# Antibody mutations against a Helicobacter DUF2018 domain-containing protein

The target is a DUF2018 domain-containing protein from Helicobacter: MWENKEDELDMFYGSPTDKWKDVIFNASRTLASKELDRLLEELALYELLFEEIECNVDLREFYYKVKNESSELKKRLEENKQSIALESTSKILSENE

The starting antibody Fv, with VH and VL each numbered sequentially, is: VH: EVQLVQSGAEVKKPGESLKISCKGSGYRFEAHNIGWVRQMPGKGLEWMGIIFPVLDFIRYSPSFQGQVTISADKSITTAYLQWSSLKASDTAMYYCARARYFGSVLTMDLWGQGTLVTVSS VL: DIVMTQTPLSSPVTLGQPASISCRSSQSVLNIRGDNYLSWLQQRPGQPPRLLIYEASNRFSGVPDRFSGSGAGTDFTLKISRVEAEDVGVYYCMQTLQYPFTFGGGTKVEIK

Predicted complex (target, then binder):
Amino acid sequence: MWENKEDELDMFYGSPTDKWKDVIFNASRTLASKELDRLLEELALYELLFEEIECNVDLREFYYKVKNESSELKKRLEENKQSIALESTSKILSENE
Amino acid sequence: EVQLVQSGAEVKKPGESLKISCKGSGYRFEAHNIGWVRQMPGKGLEWMGIIFPVLDFIRYSPSFQGQVTISADKSITTAYLQWSSLKASDTAMYYCARARYFGSVLTMDLWGQGTLVTVSS
Amino acid sequence: DIVMTQTPLSSPVTLGQPASISCRSSQSVLNIRGDNYLSWLQQRPGQPPRLLIYEASNRFSGVPDRFSGSGAGTDFTLKISRVEAEDVGVYYCMQTLQYPFTFGGGTKVEIK
């Protein structure tokens, strides 16, 4: 039986994004709703920005490249996800200060 | 009161191990990051790494990756910095600092008093 | 790595006169939402650093209004409108946009 240690194989046993989901699920409905609304608005804002600058990049093709063809872009995507999770978690937890 | 209190000064020989501590009090420890910063004698500040204890998220500066271990114990609101084998070049002041989000911007807004580590033969 | 370059290295100042410290980053520390990931720290002799300015221009709680920060992107300035004896120390800029986080080399403010 394998012991799950915090610093070992983090990407296999509990990423910051997985732990962020637990924070969301255990937050009050009000705090969780507020944070989810903020994230939705930010995503919508990025979509609007891409429309306004007439971005012609096919996002599906870019996503495939990130996931399958570029270890650097894949690493950067994961780092960005982790940064979003850290910020979101801190916002929820500090609201009770 | 909101504070970070670090363990006391250390005098060590090369090759010895060391673990120094940083205890946060007066705030929600789990809501924030703790970073470690080195200041060599007469020199500037160097970021060593950061931990977000509730998420078990740790990031090292490439210069310190594999040279030190950063950890935390949430139950006693304490972060740690440790060496398995000290070198004379590890002689420095070591600060911990709380990193807090102001909006989206992570900022080191609360600093410990520092731990002086002296490594000499 | 984002390199932070401070000038001058030393700024001897007459009491009551202004001081101005420059910080330049090797790449922009501005995110897409327009936030500058730039802070200013003060380290008085024999003391730990303390936060002065966050987000390039916002004074941290308890910091006197003679301290002000300005700039965006790659060029930042910390100003002390009238230097007092307690302002002696080393000032650092710091970026937190991208790992590894990095500091400027420091600017020593001293009374001449």
């Amino acid at each position: 039986m394998w012991e799950n240690k915090e610093d070992e194989l983090d990407m296999f046993y509990g990423s910051p994004t997985d732990k962020w989901k637990d924070v969301i699920f255990n937050a009050s409905r009000t705090l969780a709703s507020k944070e989810l609304d903020r994230l939705l608005e930010e995503l919508a804002l990025y979509e609007l920005l891409f429309e306004e600058i007439e971005c012609n990049v096919d996002l599906r093709e870019f996503y495939y490249k990130v996931k399958n063809e570029s270890s650097e872009l894949k690493k950067r995507l994961e780092e960005n996800k982790q940064s979003i999770a850290l910020e979101s978690t801190s916002k929820i937890l500090s609201e009770n200060e | 009161e909101v504070q970070l209190v670090q363990s006391g000064a250390e005098v060590k020989k090369p090759g010895e191990s060391l673990k120094i501590s940083c205890k946060g009090s007066g705030y929600r420890f789990e809501a924030h990051n703790i970073g470690w910063v080195r200041q060599m004698p007469g020199k500037g500040l160097e970021w060593m790494g950061i931990i977000f204890p509730v998420l078990d998220f740790i990031r090292y500066s490439p210069s310190f990756q594999g040279q030190v271990t950063i950890s935390a114990d949430k139950s006693i609101t304490t972060a740690y910095l440790q060496w398995s084998s000290l070198k004379a070049s590890d002689t420095a002041m070591y600060y911990c600092a709380r990193a807090r989000y102001f909006g989206s911007v992570l900022t080191m807004d609360l600093w410990g008093q520092g731990t002086l580590v002296t490594v000499s033969s | 790595d984002i390199v932070m370059t401070q000038t001058p290295l030393s700024s001897p100042v007459t009491l009551g006169q202004p001081a101005s410290i420059s910080c330049r980053s090797s790449q922009s520390v501005l995110n897409i939402r327009g936030d500058n990931y730039l802070s200013w720290l003060q380290q008085r002799p024999g003391q730990p650093p303390r936060l002065l300015i966050y987000e390039a221009s916002n004074r941290f709680s308890g910091v006197p209004d003679r301290f002000s920060g300005s700039g965006a992107g790659t060029d930042f300035t910390l100003k002390i409108s009238r230097v007092e004896a307690e302002d002696v120390g080393v000032y650092y800029c710091m970026q937190t946009l991208q790992y590894p986080f990095t500091f400027g080399g420091g600017t020593k403010v001293e009374i001449k």

All structures and mutation effects described here come from computation, and none has been measured in the laboratory.

1. Q: VH Y101, in CDR-H3, lies against target L86, E87 and S90. What does VH Y101N do to the starting design? A: Predicted binding is greatly reduced. The candidate cannot be placed reliably on the target, so its contacts are unknown. A short, polar asparagine probably cannot cover the stretch of helix that the tyrosine ring spans. The starting sequence remains the working design.

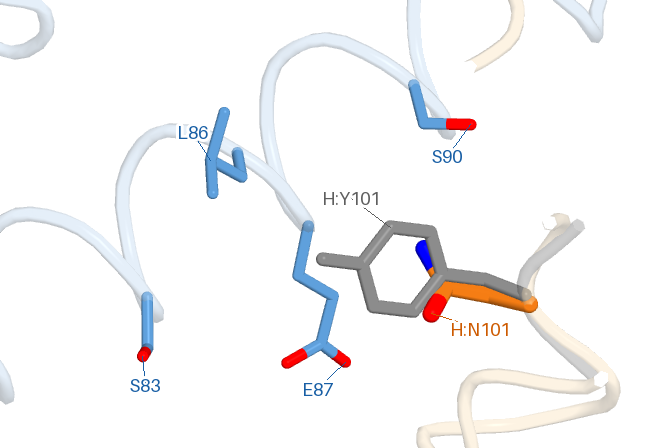
VH Y101N is overlaid on the earlier design's pose, with the old side chain in gray, the new one in orange and target S83, L86, E87 and S90 in blue. Dashes in these pictures mark polar contacts in a single prediction; only those that persist from model to model count as bonds in the text.

2. Q: VL R33, in CDR-L1, rests on target E42 and forms salt bridges with E42 and E87. How does VL R33Y fare? A: The modelled interaction gets weaker, and arginine stays. No dependable binding geometry emerges. Tyrosine is uncharged, so a likely cause is the loss of a positive partner for these acidic target residues.

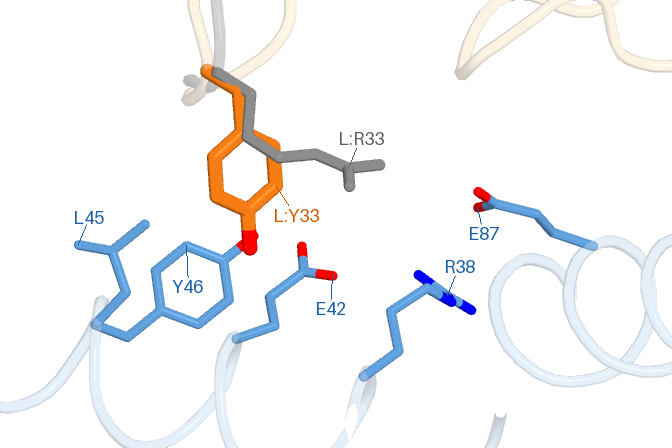
VL R33Y is overlaid on the earlier design's pose near target R38, E42, Y46 and E87.

3. Q: VH A31, in CDR-H1, touches target L93 and S94, while its backbone hydrogen-bonds to target S90. What follows from VH A31S? A: The mutation is predicted to be deleterious and is dropped. The modelled complex is too uncertain to show new contacts. Serine adds only a hydroxyl, but a polar group may be costly in a close fit beside a leucine.

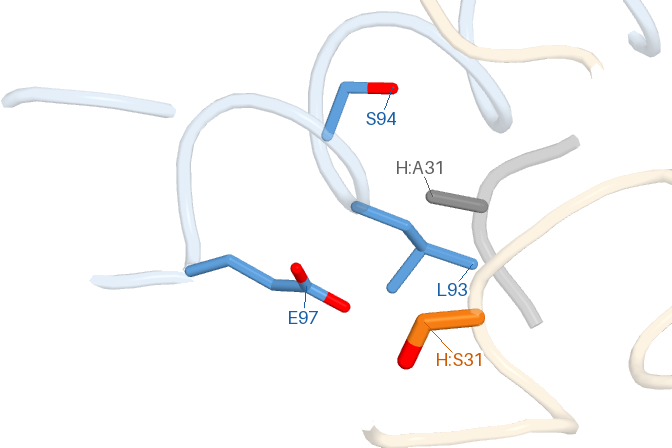
VH A31S is shown with target L93, S94 and E97.

4. Q: VH S104, in CDR-H3, hydrogen-bonds to target E87. What is the effect of VH S104N? A: Predicted binding is reduced, so serine is retained. There is no trustworthy structure to inspect. Asparagine can also donate hydrogen bonds, but its longer side chain may not meet the glutamate at a suitable distance and angle.

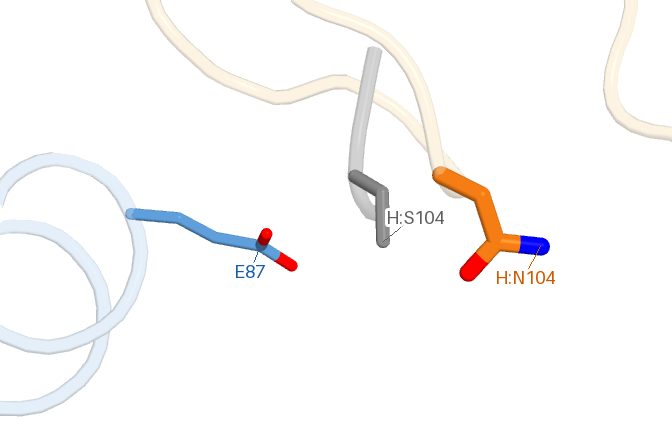
VH S104N is overlaid on the earlier design's pose beside target E87.

5. Q: VL R33 still lies against target E42 and pairs with the charges of E42 and E87. What happens with VL R33K? A: The modelled interaction gets stronger, and this candidate becomes the working design. Lysine keeps the packing and salt bridge with target E42 but gives up the bridge to E87. Elsewhere, VH R28 loses its contact with target E97. Taken with the tyrosine result, this suggests that positive charge near E42 matters, although the contacts do not explain why lysine outperforms arginine.

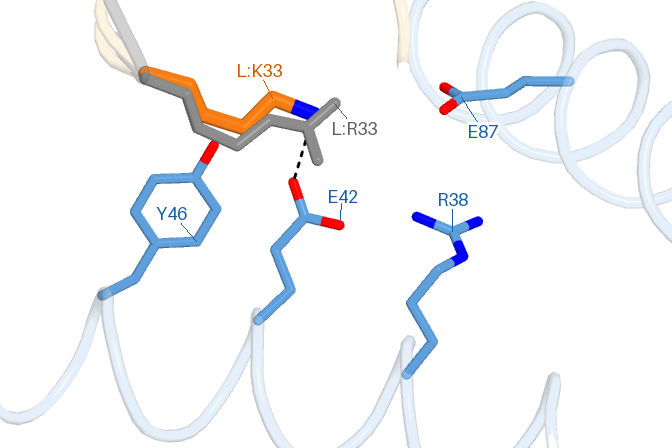
VL R33K is shown with target R38, E42, Y46 and E87.

6. Q: In the working design, VH F57 of CDR-H2 sits against target P16 and L86. How does VH F57S compare? A: The modelled interaction becomes much weaker, and phenylalanine stays. The candidate has no reliable placement on the target. Proline and leucine offer a nonpolar surface that a phenyl ring can cover and that a small, polar serine would presumably leave exposed.

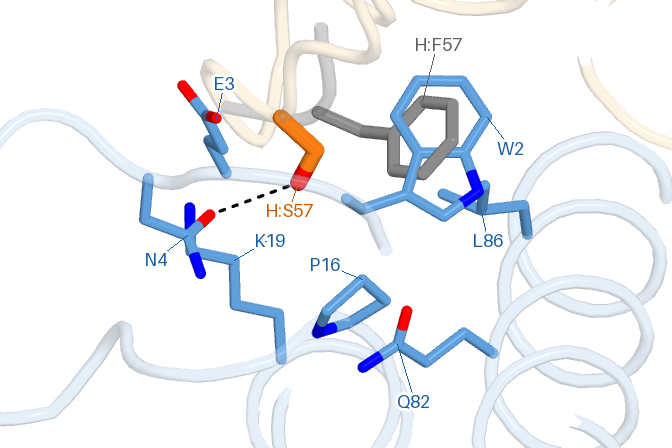
VH F57S is shown with nearby target residues including P16, K19, Q82 and L86.

7. Q: VH N33, in CDR-H1, only grazes target L86. What does VH N33F do? A: Predicted binding is improved, and the mutation joins VL R33K in the working design. The new ring packs against target L86, which plausibly extends the hydrophobic cover around that leucine. Other contacts change too: VH R28 regains target E97, VH F57 loses target P16, and VL K33 comes near the like charge of target R38.

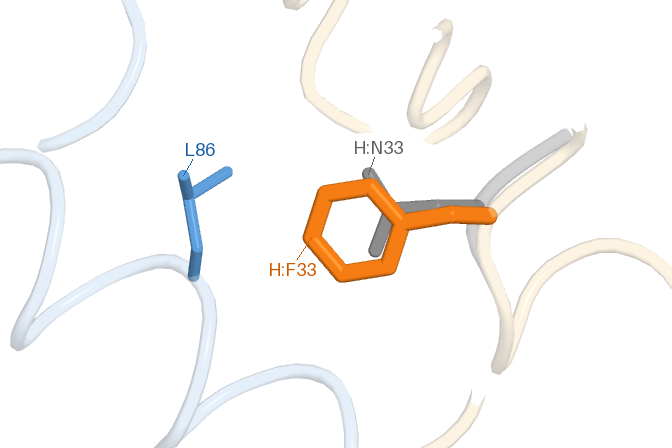
VH N33F is shown beside target L86.

8. Q: VH R28, in CDR-H1, hydrogen-bonds to the backbone of target L93 and lies along L93 and E97. What is expected of VH R28S? A: It is predicted to be neutral, and the working design keeps arginine. Serine touches target E97 and makes a backbone hydrogen bond with it, while the L93 contacts disappear and VH Y101 leaves target L86. The new bond may offset those losses, so the long, charged side chain seems dispensable.

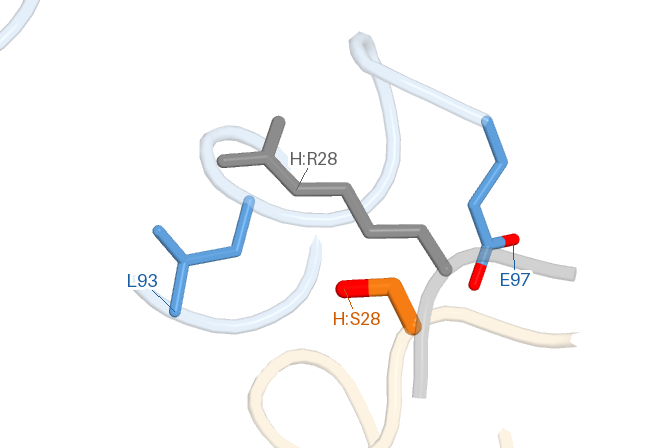
VH R28S is shown with target L93 and E97.

9. Q: VH A99, in CDR-H3, has no consistent contact with the target. How does VH A99G affect the design? A: Predicted binding is essentially unchanged, and the mutation is not carried forward. Glycine makes no lasting contact either, though VH F57 picks up target P16 again. The alanine methyl group appears to contribute little to the interface.

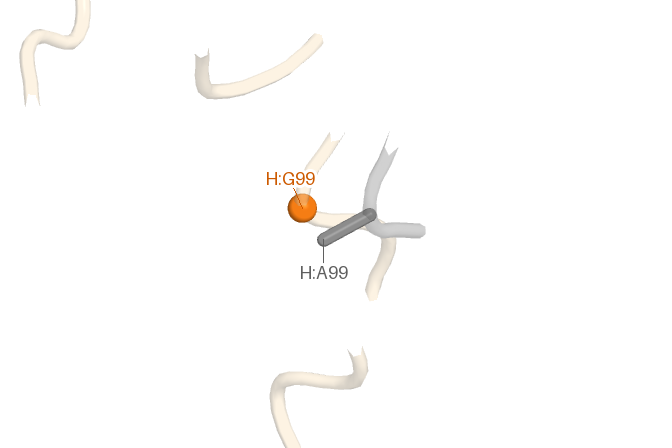
VH A99G is shown with no target residue close enough to draw.

10. Q: VH F52, in CDR-H2, covers target L86, T89 and S90. What results from VH F52V? A: This candidate has reduced predicted binding and is set aside. Valine keeps target L86 and touches W2, but no longer reaches T89 or S90. VH I50 also meets target W2, and VH D56 trades its salt bridge with target K19 for packing and a backbone hydrogen bond with K5. Meanwhile, VH L55 loses target T89 and VH F57 loses target L86. The new contacts near the target's N-terminus apparently do not make up for poorer packing on the helix.

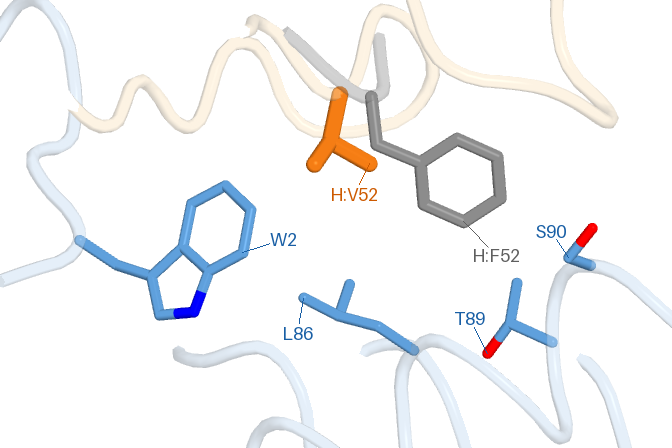
VH F52V is shown with target W2, L86, T89 and S90.

11. Q: VH A31 has its backbone hydrogen bond to target S90 and its packing against L93 and S94. What does VH A31M bring? A: The mutation is predicted to be strongly deleterious, so alanine remains. Methionine retains only the contact with target L93. VH R28 loses both its hydrogen bond and its packing with that leucine, and VH L55 loses target P16, although VH R59 gains a salt bridge with target E79. The longer side chain probably prevents CDR-H1 from settling close to the helix.

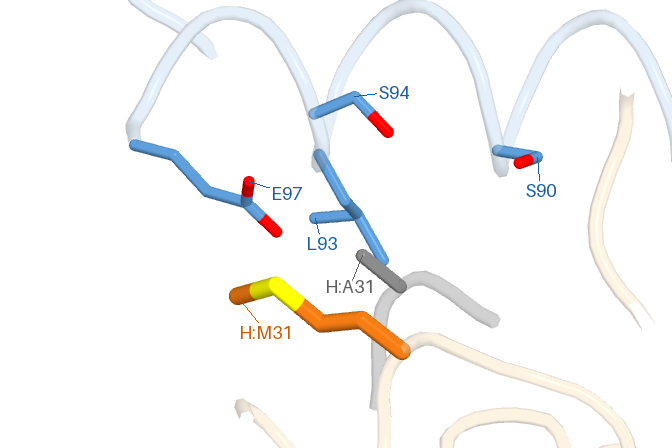
VH A31M is shown with target S90, L93, S94 and E97.

12. Q: The ring of VH F52 spans target L86, T89 and S90. How does VH F52W fare? A: The modelled interaction weakens, and phenylalanine is kept. Tryptophan touches target L86 and T89 but not S90, and the antibody shifts on the target. VH V54 moves from target L93 to K19, VH L55 loses target L86 and T89, and VH F57 gains target P16. Since a smaller and a larger residue both fall short, this site seems to suit the size and shape of phenylalanine.

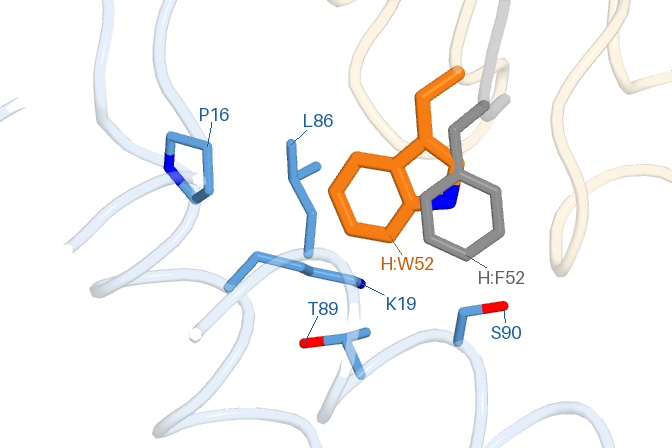
VH F52W is shown with target P16, K19, L86, T89 and S90.

13. Q: VL Y37, in CDR-L1, makes no persistent contact with the target. What is the effect of VL Y37A? A: Predicted binding is reduced, and tyrosine stays. Alanine does not engage the target either, but VH Y101 loses target L86 and VH S104 loses its hydrogen bond to target E87, which now pairs with VL K33. The effect is probably indirect, with the tyrosine helping to hold CDR-H3 in position.

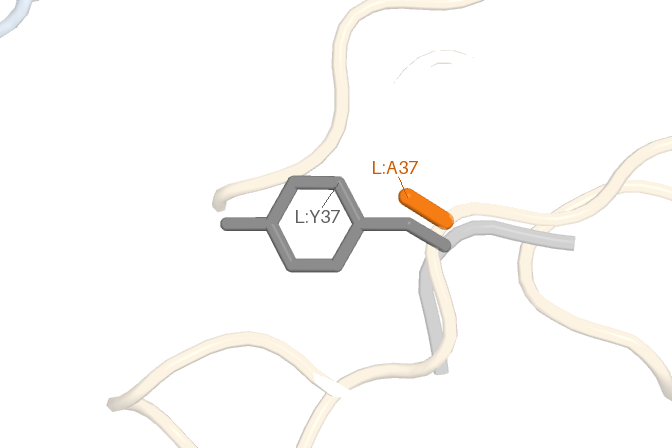
VL Y37A is shown with no target residue close enough to draw.

14. Q: VH A31 sits against target L93 and S94, with its backbone bonded to S90. What happens with VH A31W? A: Tryptophan is predicted to be deleterious and is not adopted. It reaches target L93, N96 and E97, but the S90 hydrogen bond and S94 contact are gone. VH R28 again lets go of target L93, and VH L55 loses target L86. Serine, methionine and tryptophan together suggest a preference for a small, nonpolar residue. Size alone does not set the penalty, as tryptophan costs less than methionine, perhaps because its added contacts partly compensate.

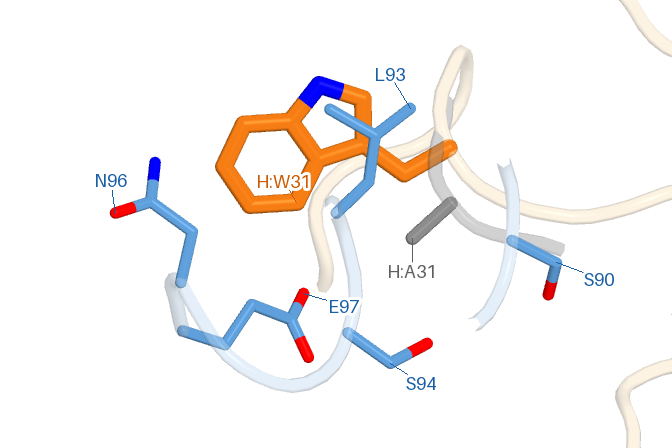
VH A31W is shown with target S90, L93, S94, N96 and E97.

15. Q: VH Y101 lies across target L86, E87 and S90. How does VH Y101H compare? A: The modelled interaction gets weaker, leaving the working design as it is. Histidine touches only target E87, and VH A31 loses its hydrogen bond to target S90 and its contact with S94. Like asparagine, histidine is smaller than tyrosine and offers less nonpolar surface, which may explain why neither can stand in for it.

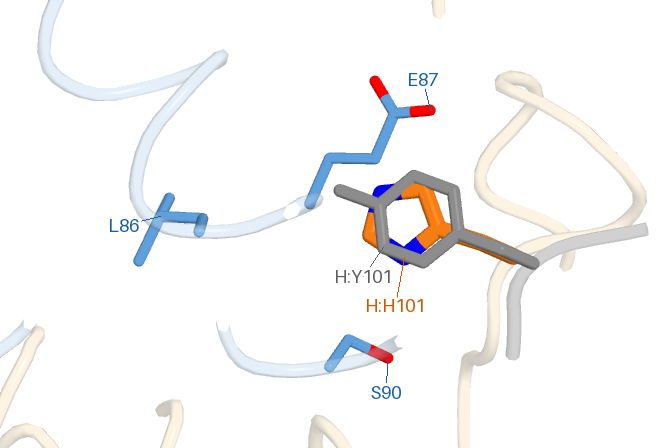
VH Y101H is shown with target L86, E87 and S90.

16. Q: VH E30, in CDR-H1, makes only glancing contact with target L93. What does VH E30D do? A: Predicted binding is about the same, and glutamate is retained. Aspartate likewise just brushes target L93. VH R28 loses its hydrogen bond to that residue's backbone, while VL K33 is no longer close to target R38. At such a peripheral position, the length of the acidic side chain seems to matter little.

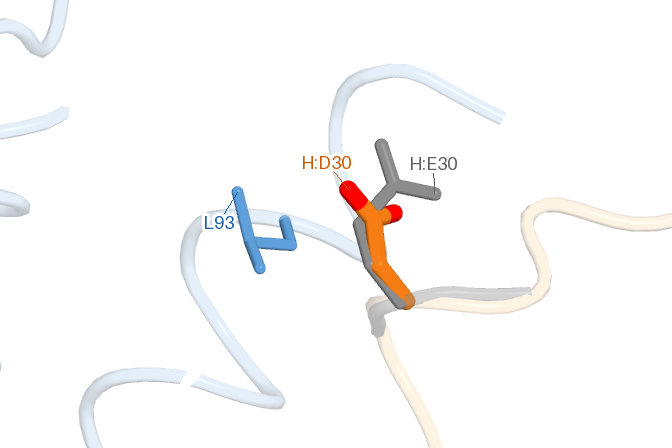
VH E30D is shown beside target L93.

17. Q: VH V54, in CDR-H2, rests against target L93. What follows from VH V54A? A: The mutation is predicted to be beneficial and enters the working design. Alanine only skims target T89 and L93, and VL K33 is no longer near the positive charge of target R38. That separation also occurs with VH E30D without any gain, so it is unlikely to be the whole reason. A smaller side chain may ease the fit of CDR-H2, but the contacts give no clear explanation.

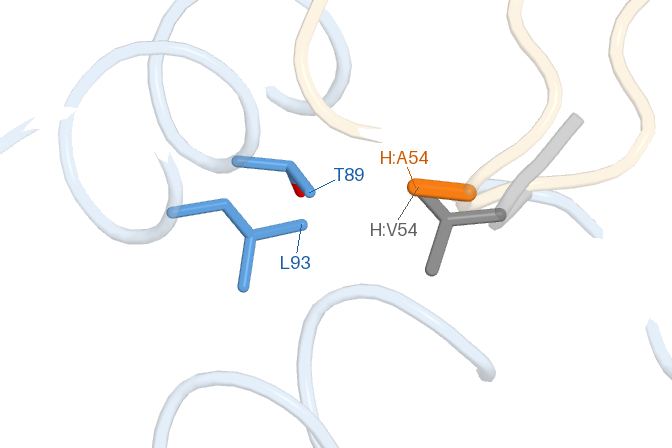
VH V54A is shown with target T89 and L93.

The best design overall combines VH N33F/V54A with VL R33K: VH: EVQLVQSGAEVKKPGESLKISCKGSGYRFEAHFIGWVRQMPGKGLEWMGIIFPALDFIRYSPSFQGQVTISADKSITTAYLQWSSLKASDTAMYYCARARYFGSVLTMDLWGQGTLVTVSS VL: DIVMTQTPLSSPVTLGQPASISCRSSQSVLNIKGDNYLSWLQQRPGQPPRLLIYEASNRFSGVPDRFSGSGAGTDFTLKISRVEAEDVGVYYCMQTLQYPFTFGGGTKVEIK

Its predicted binding is greatly improved over the starting design, and its interface is modelled with moderate confidence.

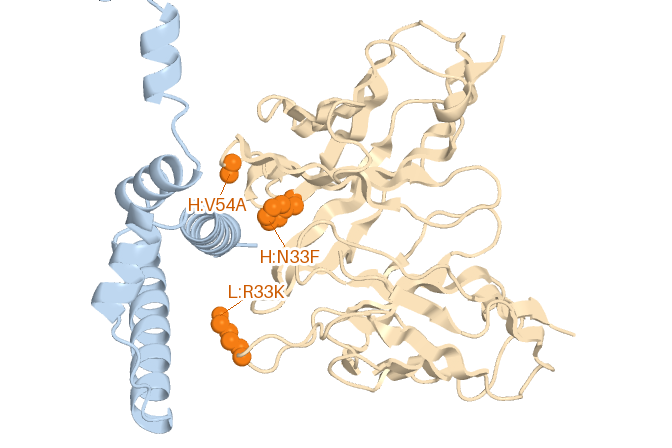
The whole final complex is shown with the target in pale blue, the antibody in pale orange and the side chains that differ from the start as orange spheres.

Against this target, the predictions favor aromatic and hydrophobic cover of the helix face running from L86 to L93. VH F33, F52, L55, F57 and Y101 all gather around target L86. Phenylalanine is preferred to asparagine at VH 33 and to both valine and tryptophan at VH 52, while tyrosine is preferred to histidine at VH 101. Small polar replacements at VH 57 and VH 101 are among the most damaging changes. Beside target L93, the predictions favor small side chains: alanine at VH 31, whose backbone bonds to target S90, and alanine over valine at VH 54.

Polar contacts surround this core in the model. VL 33 does best with lysine facing target E42, and VH 104 favors serine over asparagine beside target E87. VH D56 pairs with target K19, VH H32 bonds to target E97, and the backbone of VH G103 bonds to target K91, though no candidate tests these positions. VH 28, 30 and 99 tolerate the mutations tried. The predictions argue against shrinking the core aromatics, enlarging VH F52, adding bulk or polarity at VH 31, and replacing the positive charge at VL 33 with tyrosine. They also favor keeping VL Y37, which appears to support the interface without steadily touching the target.